User: The target is molybdopterin adenylyltransferase from the Terrabacteria group. Where does this 66-residue minibinder sit on it?

Target: MLTAKVITVSDRSFCGEREDLSGPAVKNLLERAGYAVGAVEVLPDEQPRIESALIHAADEEKLALIVTTGGTGFAPRDVTPEATIKVCEKLAPGIPEAMRAASMQITPKACLSRAAAGIRGTSLIINLPGSPKGACENLQAVLEPIEHGIYILQGGKE

Starting binder: QLSRRKLSKEQVEEIREIFIEEFGNEELFEKFIRSLDSAGDNGEEFLRYFYGDGDPDLERLLEKLQ

Modelled complex:
Amino acid sequence: MLTAKVITVSDRSFCGEREDLSGPAVKNLLERAGYAVGAVEVLPDEQPRIESALIHAADEEKLALIVTTGGTGFAPRDVTPEATIKVCEKLAPGIPEAMRAASMQITPKACLSRAAAGIRGTSLIINLPGSPKGACENLQAVLEPIEHGIYILQGGKE
Amino acid sequence: QLSRRKLSKEQVEEIREIFIEEFGNEELFEKFIRSLDSAGDNGEEFLRYFYGDGDPDLERLLEKLQ
């Protein structure tokens, strides 16, 4: 059974001003897809804390899939892609390309996503948008191919 | 804004149908409705958070809640 972690990046959710609905929605989607998912972690839009959480999930917990939701837009504090790029050993640009392509069929504003995806050790890290609906739609668009990618990452046969 | 408006039973069921089709998650729906009810004057802001700007389902929902 593949393991996963969901990290919500949101100043408002972190300080309690808004209940996080995105993290739980993404967790449920991954559970229905067969992942073992721990408790959702909520972080502020602060690059060093995002980096530390990603590194811990990849290096210490050795989780197969790490997804973030939030911090991928144009707001001044949006830094999740920068944190992701910094901690990844390899980038996987086809994943955000596929997510953006699917979302463009729903709204042209999808082109404003700065989401990244990459590999650290044996972990795949993917950024999702911060809206609960958008996060689930983006993840759903790539669920099947990323299972294969993780299988390969874990030493499986191509 | 959606301030002072209570959702009718019919409106809740319409939202529920859309929500369950999209998410398949009753617990998430209950959190969504509770959050929308407690938003007061900020109901539209909450819906834009949940759906994302430019989502056609958001626009349809806002029209039904007029």
């Amino acid at each position: 059974m593949l393991t996963a972690k969901v990290i919500t990046v949101s100043d408002r959710s972190f300080c309690g001003e808004r209940e996080d609905l995105s993290g739980p929605a993404v967790k449920n989607l991954l559970e229905r897809a067969g992942y073992a998912v721990g408790a959702v972690e909520v972080l502020p839009d602060e690059q060093p804390r995002i980096e530390s959480a990603l590194i811990h999930a990849a290096d210490e917990e050795k989780l197969a899939l790490i997804v973030t939701t939030g911090g991928t837009g144009f707001a001044p504090r949006d830094v999740t892609p920068e944190a992701t790029i910094k901690v990844c050993e390899k980038l996987a640009p086809g994943i955000p390309e596929a997510m953006r392509a699917a979302s463009m069929q729903i709204t042209p504003k999808a082109c404003l996503s700065r989401a990244a995806a990459g590999i650290r050790g044996t972990s795949l890290i993917i950024n999702l948008p911060g809206s609960p609906k958008g996060a689930c739609e983006n993840l759903q668009a790539v669920l099947e191919p990323i299972e294969h990618g993780i299988y390969i990452l874990q030493g499986g046969k191509e | 804004q959606l301030s002072r408006r209570k959702l009718s039973k019919e409106q809740v069921e319409e939202i529920r149908e859309i929500f369950i089709e999209e998410f398949g998650n009753e617990e998430l729906f209950e959190k969504f409705i509770r959050s929308l009810d407690s938003a007061g004057d900020n109901g539209e802001e909450f819906l834009r958070y949940f759906y994302g700007d430019g989502d056609p389902d958001l626009e349809r929902l806002l029209e039904k809640l007029q």

Model: It covers a largely helical site, where the target's nonpolar Leu21, Pro24, Ala25 and Pro132 lie among its charged Arg12, Arg18, Glu19 and Lys133. All structures and binding effects here are computed, not measured. Each variant modifies the current lead, initially the starting binder.

User: What do Phe46Trp, Phe50Trp and Tyr51Lys do together?

Model: They are predicted to impair binding severely. In the binder's third helix, both phenylalanines rest against target Leu21, and Tyr51 against target Lys133. The variant has no reliable placement, so crowding by the tryptophans and repulsion between lysines are only possibilities.

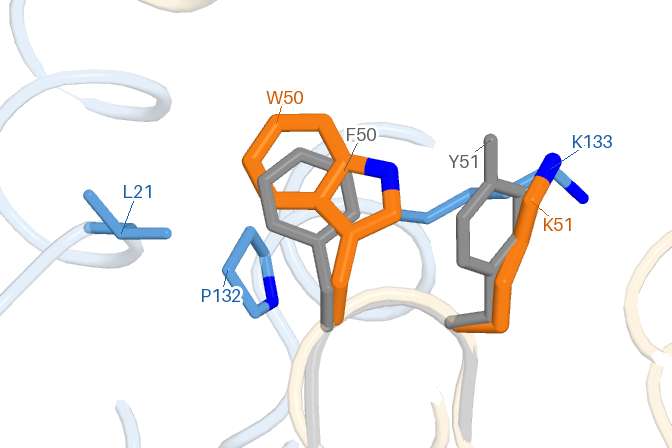
Phe50Trp and Tyr51Lys, with old side chains gray, new ones orange, and target Leu21, Pro132 and Lys133 blue. Here and below, any dashes link polar atoms that lie close in one sampled model; the text counts only contacts that most of the models share.

User: What about Ser35Thr?

Model: Predicted binding is essentially unchanged, and the lead stays. This second-helix serine hydrogen-bonds to target Glu19, which threonine only grazes, suggesting that the bond contributes little.

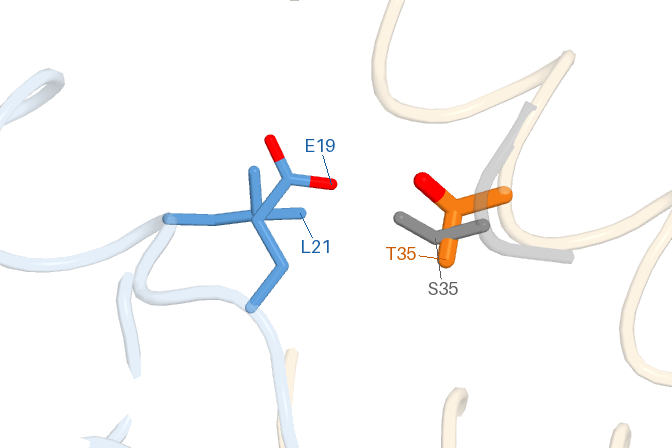
Ser35Thr beside target Glu19 and Leu21.

User: And Lys31Arg, Phe46Leu and Tyr51Pro?

Model: This set is predicted to diminish binding sharply. The original residues touch target Leu21 and Lys133, but the variant's contacts are uncertain. Proline may disrupt the third helix, though its effect is not isolated.

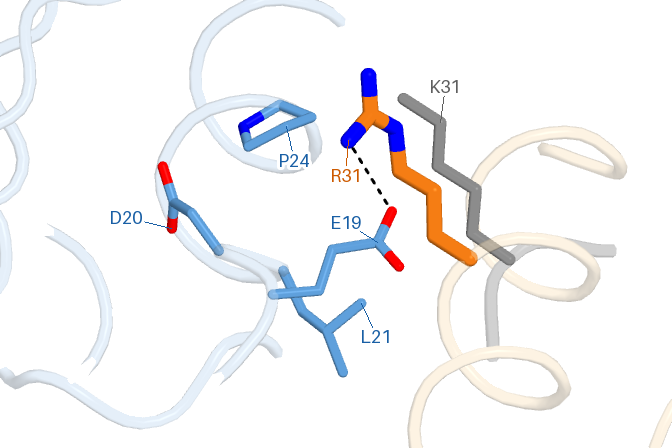
Lys31Arg near target Glu19, Leu21 and Pro24.

User: How do Phe23Ile, Phe50His and Gly54Leu fare?

Model: They are predicted to impair binding greatly, leaving no dependable docking arrangement. Binder Phe23 normally meets target Lys133, and binder Phe50 covers target Leu21 and Pro132. Polar histidine may suit that patch poorly, or replacing glycine may strain its loop.

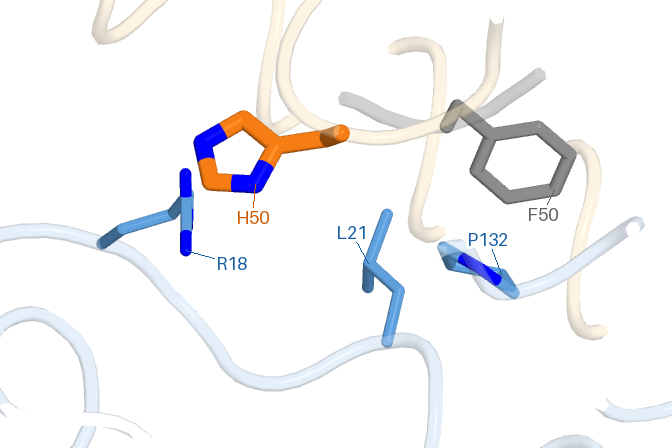
Phe50His, overlaid on the earlier design's pose, with target Arg18, Leu21 and Pro132.

User: What does Tyr49Trp do?

Model: It is predicted to improve binding, and the variant becomes the current lead. This third-helix tyrosine touches target Arg18 and Pro132 and hydrogen-bonds to the backbone of target Leu21. Tryptophan gives up that bond but lies against all three, so its broader ring probably covers the patch better. Elsewhere, binder Phe23 gains a backbone hydrogen bond to target Asn28, and binder Asp53 a salt bridge to target Lys109, while binder Glu45 loses its bridge to target Arg12.

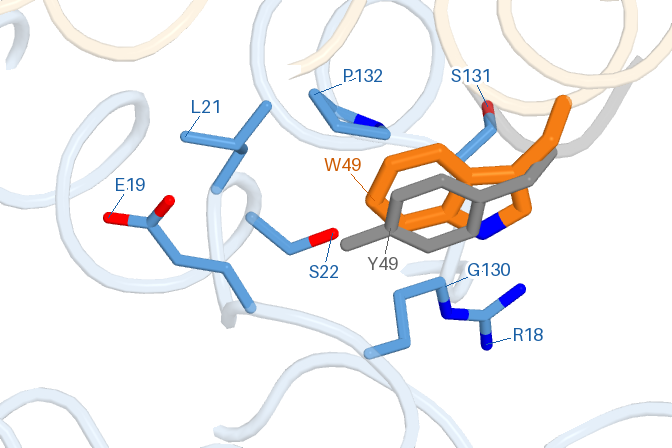
Tyr49Trp among target Arg18, Leu21 and Pro132.

User: And Trp49Lys?

Model: Lysine is predicted to diminish binding. The ring's packing disappears, and a positive charge sits near target Arg12 and Arg18, which likely repel it. Tryptophan stays.

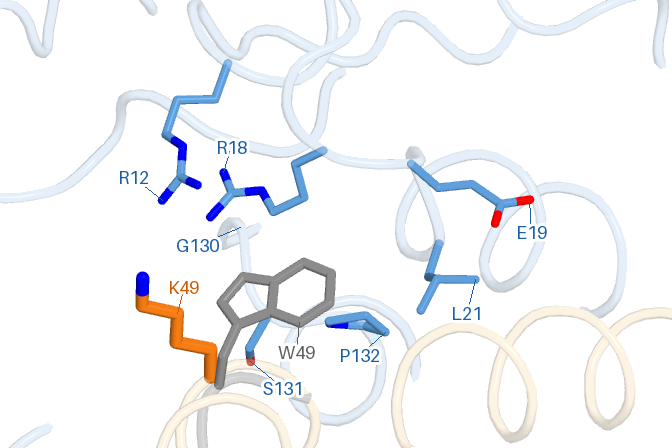
Trp49Lys with target Arg12, Arg18, Leu21 and Pro132.

User: What happens with Leu28Phe?

Model: It is predicted to impair binding heavily. This second-helix leucine fits against target Pro24 and Ala25. Phenylalanine meets target Leu21 and Ala25 instead, and binder Asp53 loses its salt bridge. The ring may be too bulky to seat the same way.

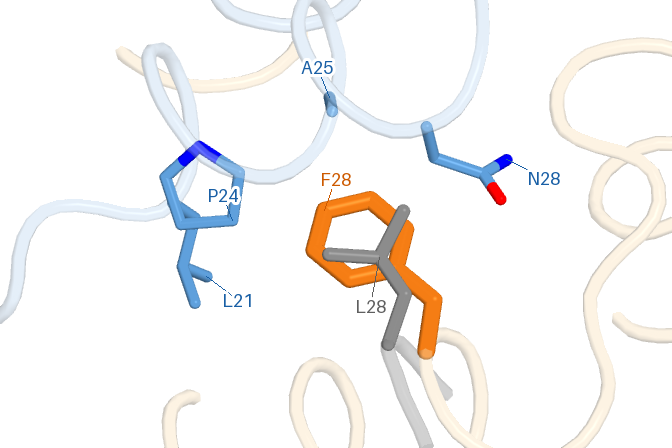
Leu28Phe beside target Leu21, Pro24 and Ala25.

User: How about Phe23Asn, Asn25Leu and Phe50Ile?

Model: Together they are predicted to diminish binding drastically, with no trustworthy placement. They remove two interface rings and the loop side chain that hydrogen-bonds to target Asn28, and any of these losses could matter.

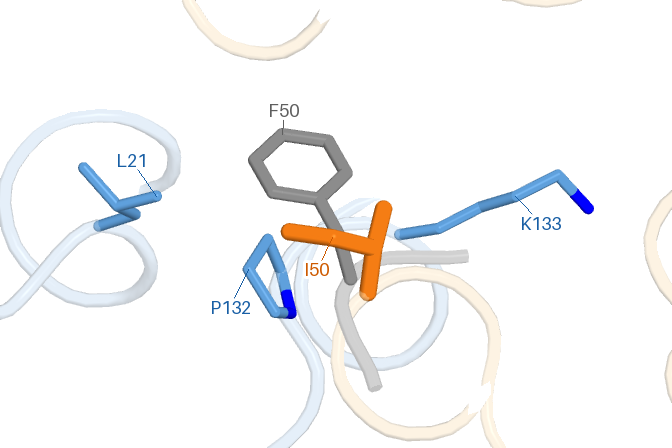
Phe50Ile near target Leu21, Pro132 and Lys133.

User: And Leu28Lys, Phe50Tyr and Tyr51Phe?

Model: This variant is predicted to impair binding severely. Both aromatic replacements keep their contacts, whereas lysine trades leucine's packing for a position near positive target Arg32. Two hydrogen bonds to target Asn28 also vanish. Lysine is the likeliest cause, though not a proven one.

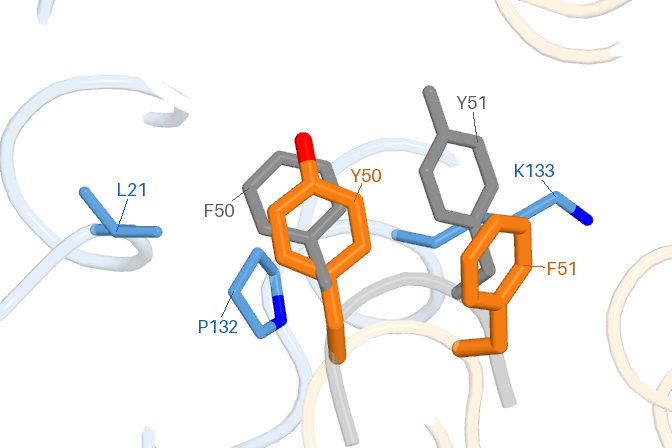
Phe50Tyr and Tyr51Phe with target Leu21, Pro132 and Lys133.

User: What about Leu28Arg alone?

Model: Arginine is predicted to diminish binding greatly. It leaves target Pro24 for target Asn28, and binder Phe23 and Asn25 lose their hydrogen bonds to that asparagine. New salt bridges elsewhere apparently cannot compensate.

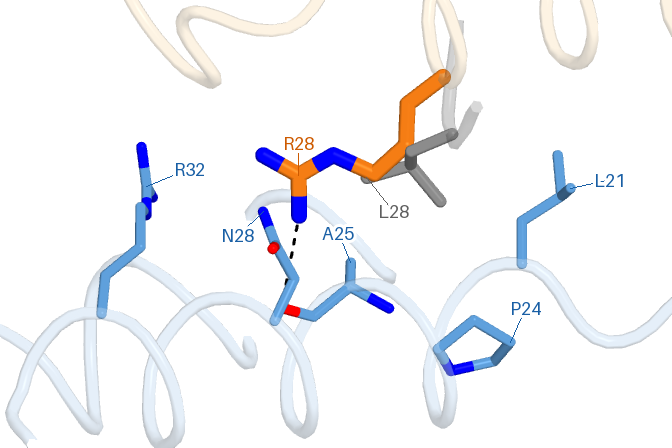
Leu28Arg among target Pro24, Ala25, Asn28 and Arg32.

User: What comes of Asn25Asp, Tyr51Phe and Asp57Leu?

Model: They are predicted to impair binding. Binder Phe51 and Leu57 still touch target Lys133, but leucine cannot keep aspartate's salt bridge to it, and binder Asp25 scarcely reaches target Asn28. These lost polar contacts may explain the decline.

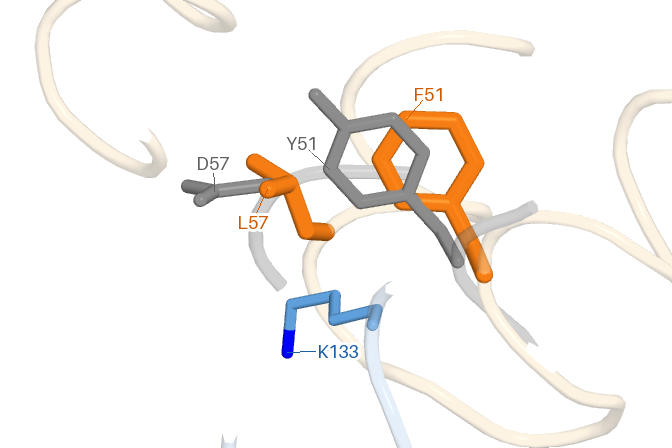
Tyr51Phe and Asp57Leu around target Lys133.

User: And Phe50Met?

Model: It is predicted to leave binding about level, so phenylalanine stays. Methionine preserves the packing against target Leu21 and Pro132 and the backbone hydrogen bond with target Lys133. Nonpolar coverage seems to matter more here than aromaticity.

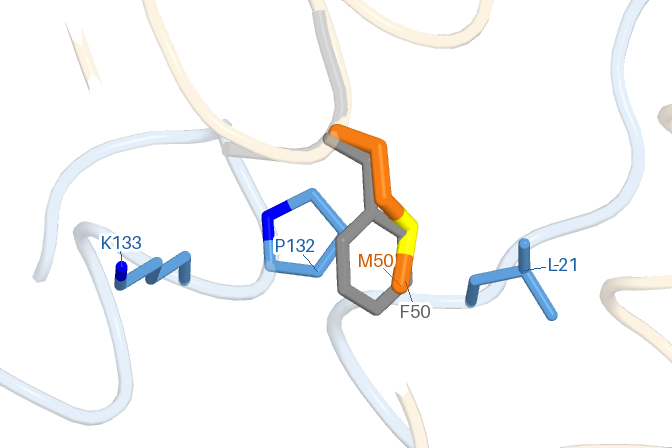
Phe50Met beside target Leu21, Pro132 and Lys133.

User: How do Phe46His, Phe50Leu and Tyr51Leu compare?

Model: The combination is predicted to diminish binding steeply. Binder Leu51 still meets target Lys133, but binder positions 46 and 50 both lose target Leu21, with histidine touching target Arg18 instead. Uncovering that leucine is a plausible cause, although binder Ser35 and Asp53 also lose polar contacts.

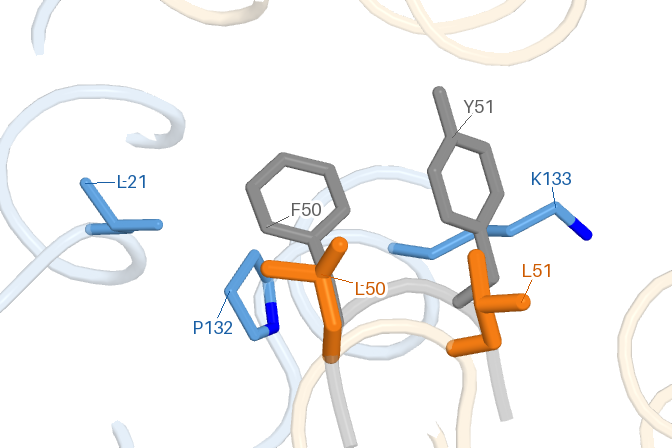
Phe50Leu and Tyr51Leu near target Leu21, Pro132 and Lys133.

User: What about Glu14Tyr, Asn25Ser and Lys31Met?

Model: This variant is predicted to boost binding, and all three substitutions join Trp49 in the current lead. Where the second-helix lysine touches target Leu21, methionine spans target Glu19, Leu21 and Pro24. Binder Phe32 also reaches target Leu21, and binder Arg34 and Glu45 form salt bridges with target Glu19 and Arg12, respectively.

Serine loses the hydrogen bond to target Asn28, binder Asp53 loses its bridge, and binder position 14 has no lasting target contact either way. Wider nonpolar coverage may explain the gain, but no substitution can be credited alone.

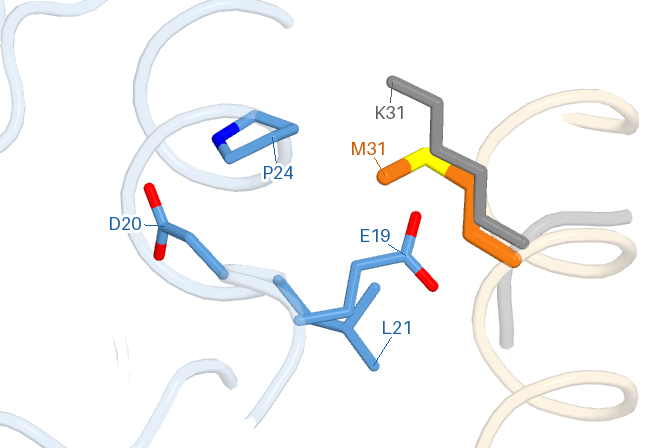
Lys31Met with target Glu19, Leu21 and Pro24.

User: And Leu28His, Trp49Met and Asp53Ser?

Model: They are predicted to impair binding severely, and no convincing complex emerges. Binder Asp53 only brushes the target, so suspicion falls more on replacing the leucine against target Pro24 and Ala25, and the ring over target Arg18, Leu21 and Pro132.

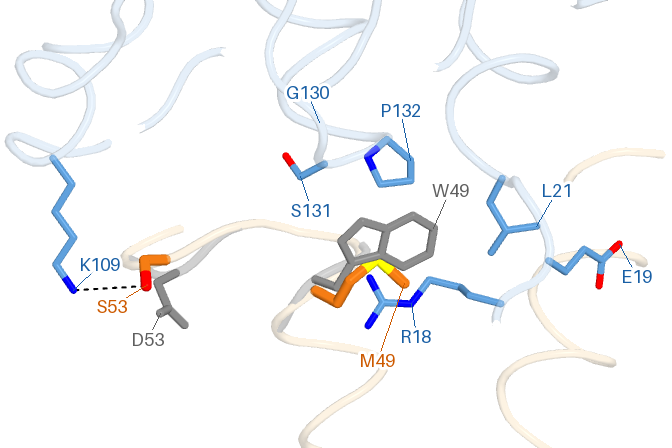
Trp49Met and Asp53Ser with target Arg18, Leu21, Lys109 and Pro132.

User: What does Phe29Leu do?

Model: Predicted binding hardly moves, and the lead is unchanged. Neither side chain at this second-helix position consistently touches the target. Binder Glu22 and Phe32 lose some packing, apparently at little cost.

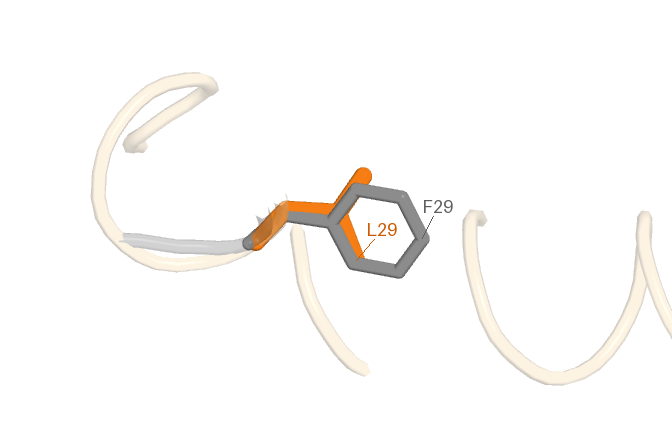
Phe29Leu, with no target residue near enough to draw.

User: Which design is best overall?

Model: The one carrying Glu14Tyr, Asn25Ser, Lys31Met and Tyr49Trp, a combination predicted to improve binding greatly over the start, with a confidently modelled interface.

Final binder: QLSRRKLSKEQVEYIREIFIEEFGSEELFEMFIRSLDSAGDNGEEFLRWFYGDGDPDLERLLEKLQ

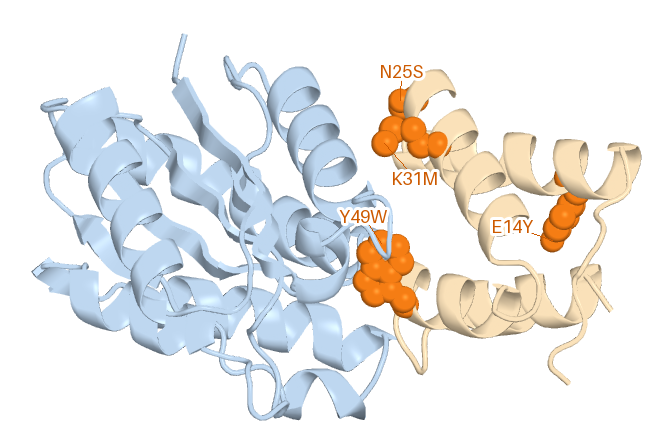
The final complex, with the target pale blue, the binder pale orange and substituted side chains as orange spheres.

User: What does this target want from a binder?

Model: The predictions favor broad nonpolar coverage of target Leu21, Pro24, Ala25 and Pro132. On the binder, that means tryptophan at 49, leucine at 28, and phenylalanine or methionine at 50. Binder Met31 and Phe46 extend this surface, while binder Phe23 and Tyr51 lie against target Lys133, though these four positions are only varied in combinations. Around the edge, binder Glu22, Asp55 and Asp57 pair with target Lys133, binder Glu45 with target Arg12, and binder Arg34 with target Glu19.

The predictions disfavor a bulky ring or positive charge at binder position 28, lysine at 49, and replacing several of the binder's interface aromatics at once.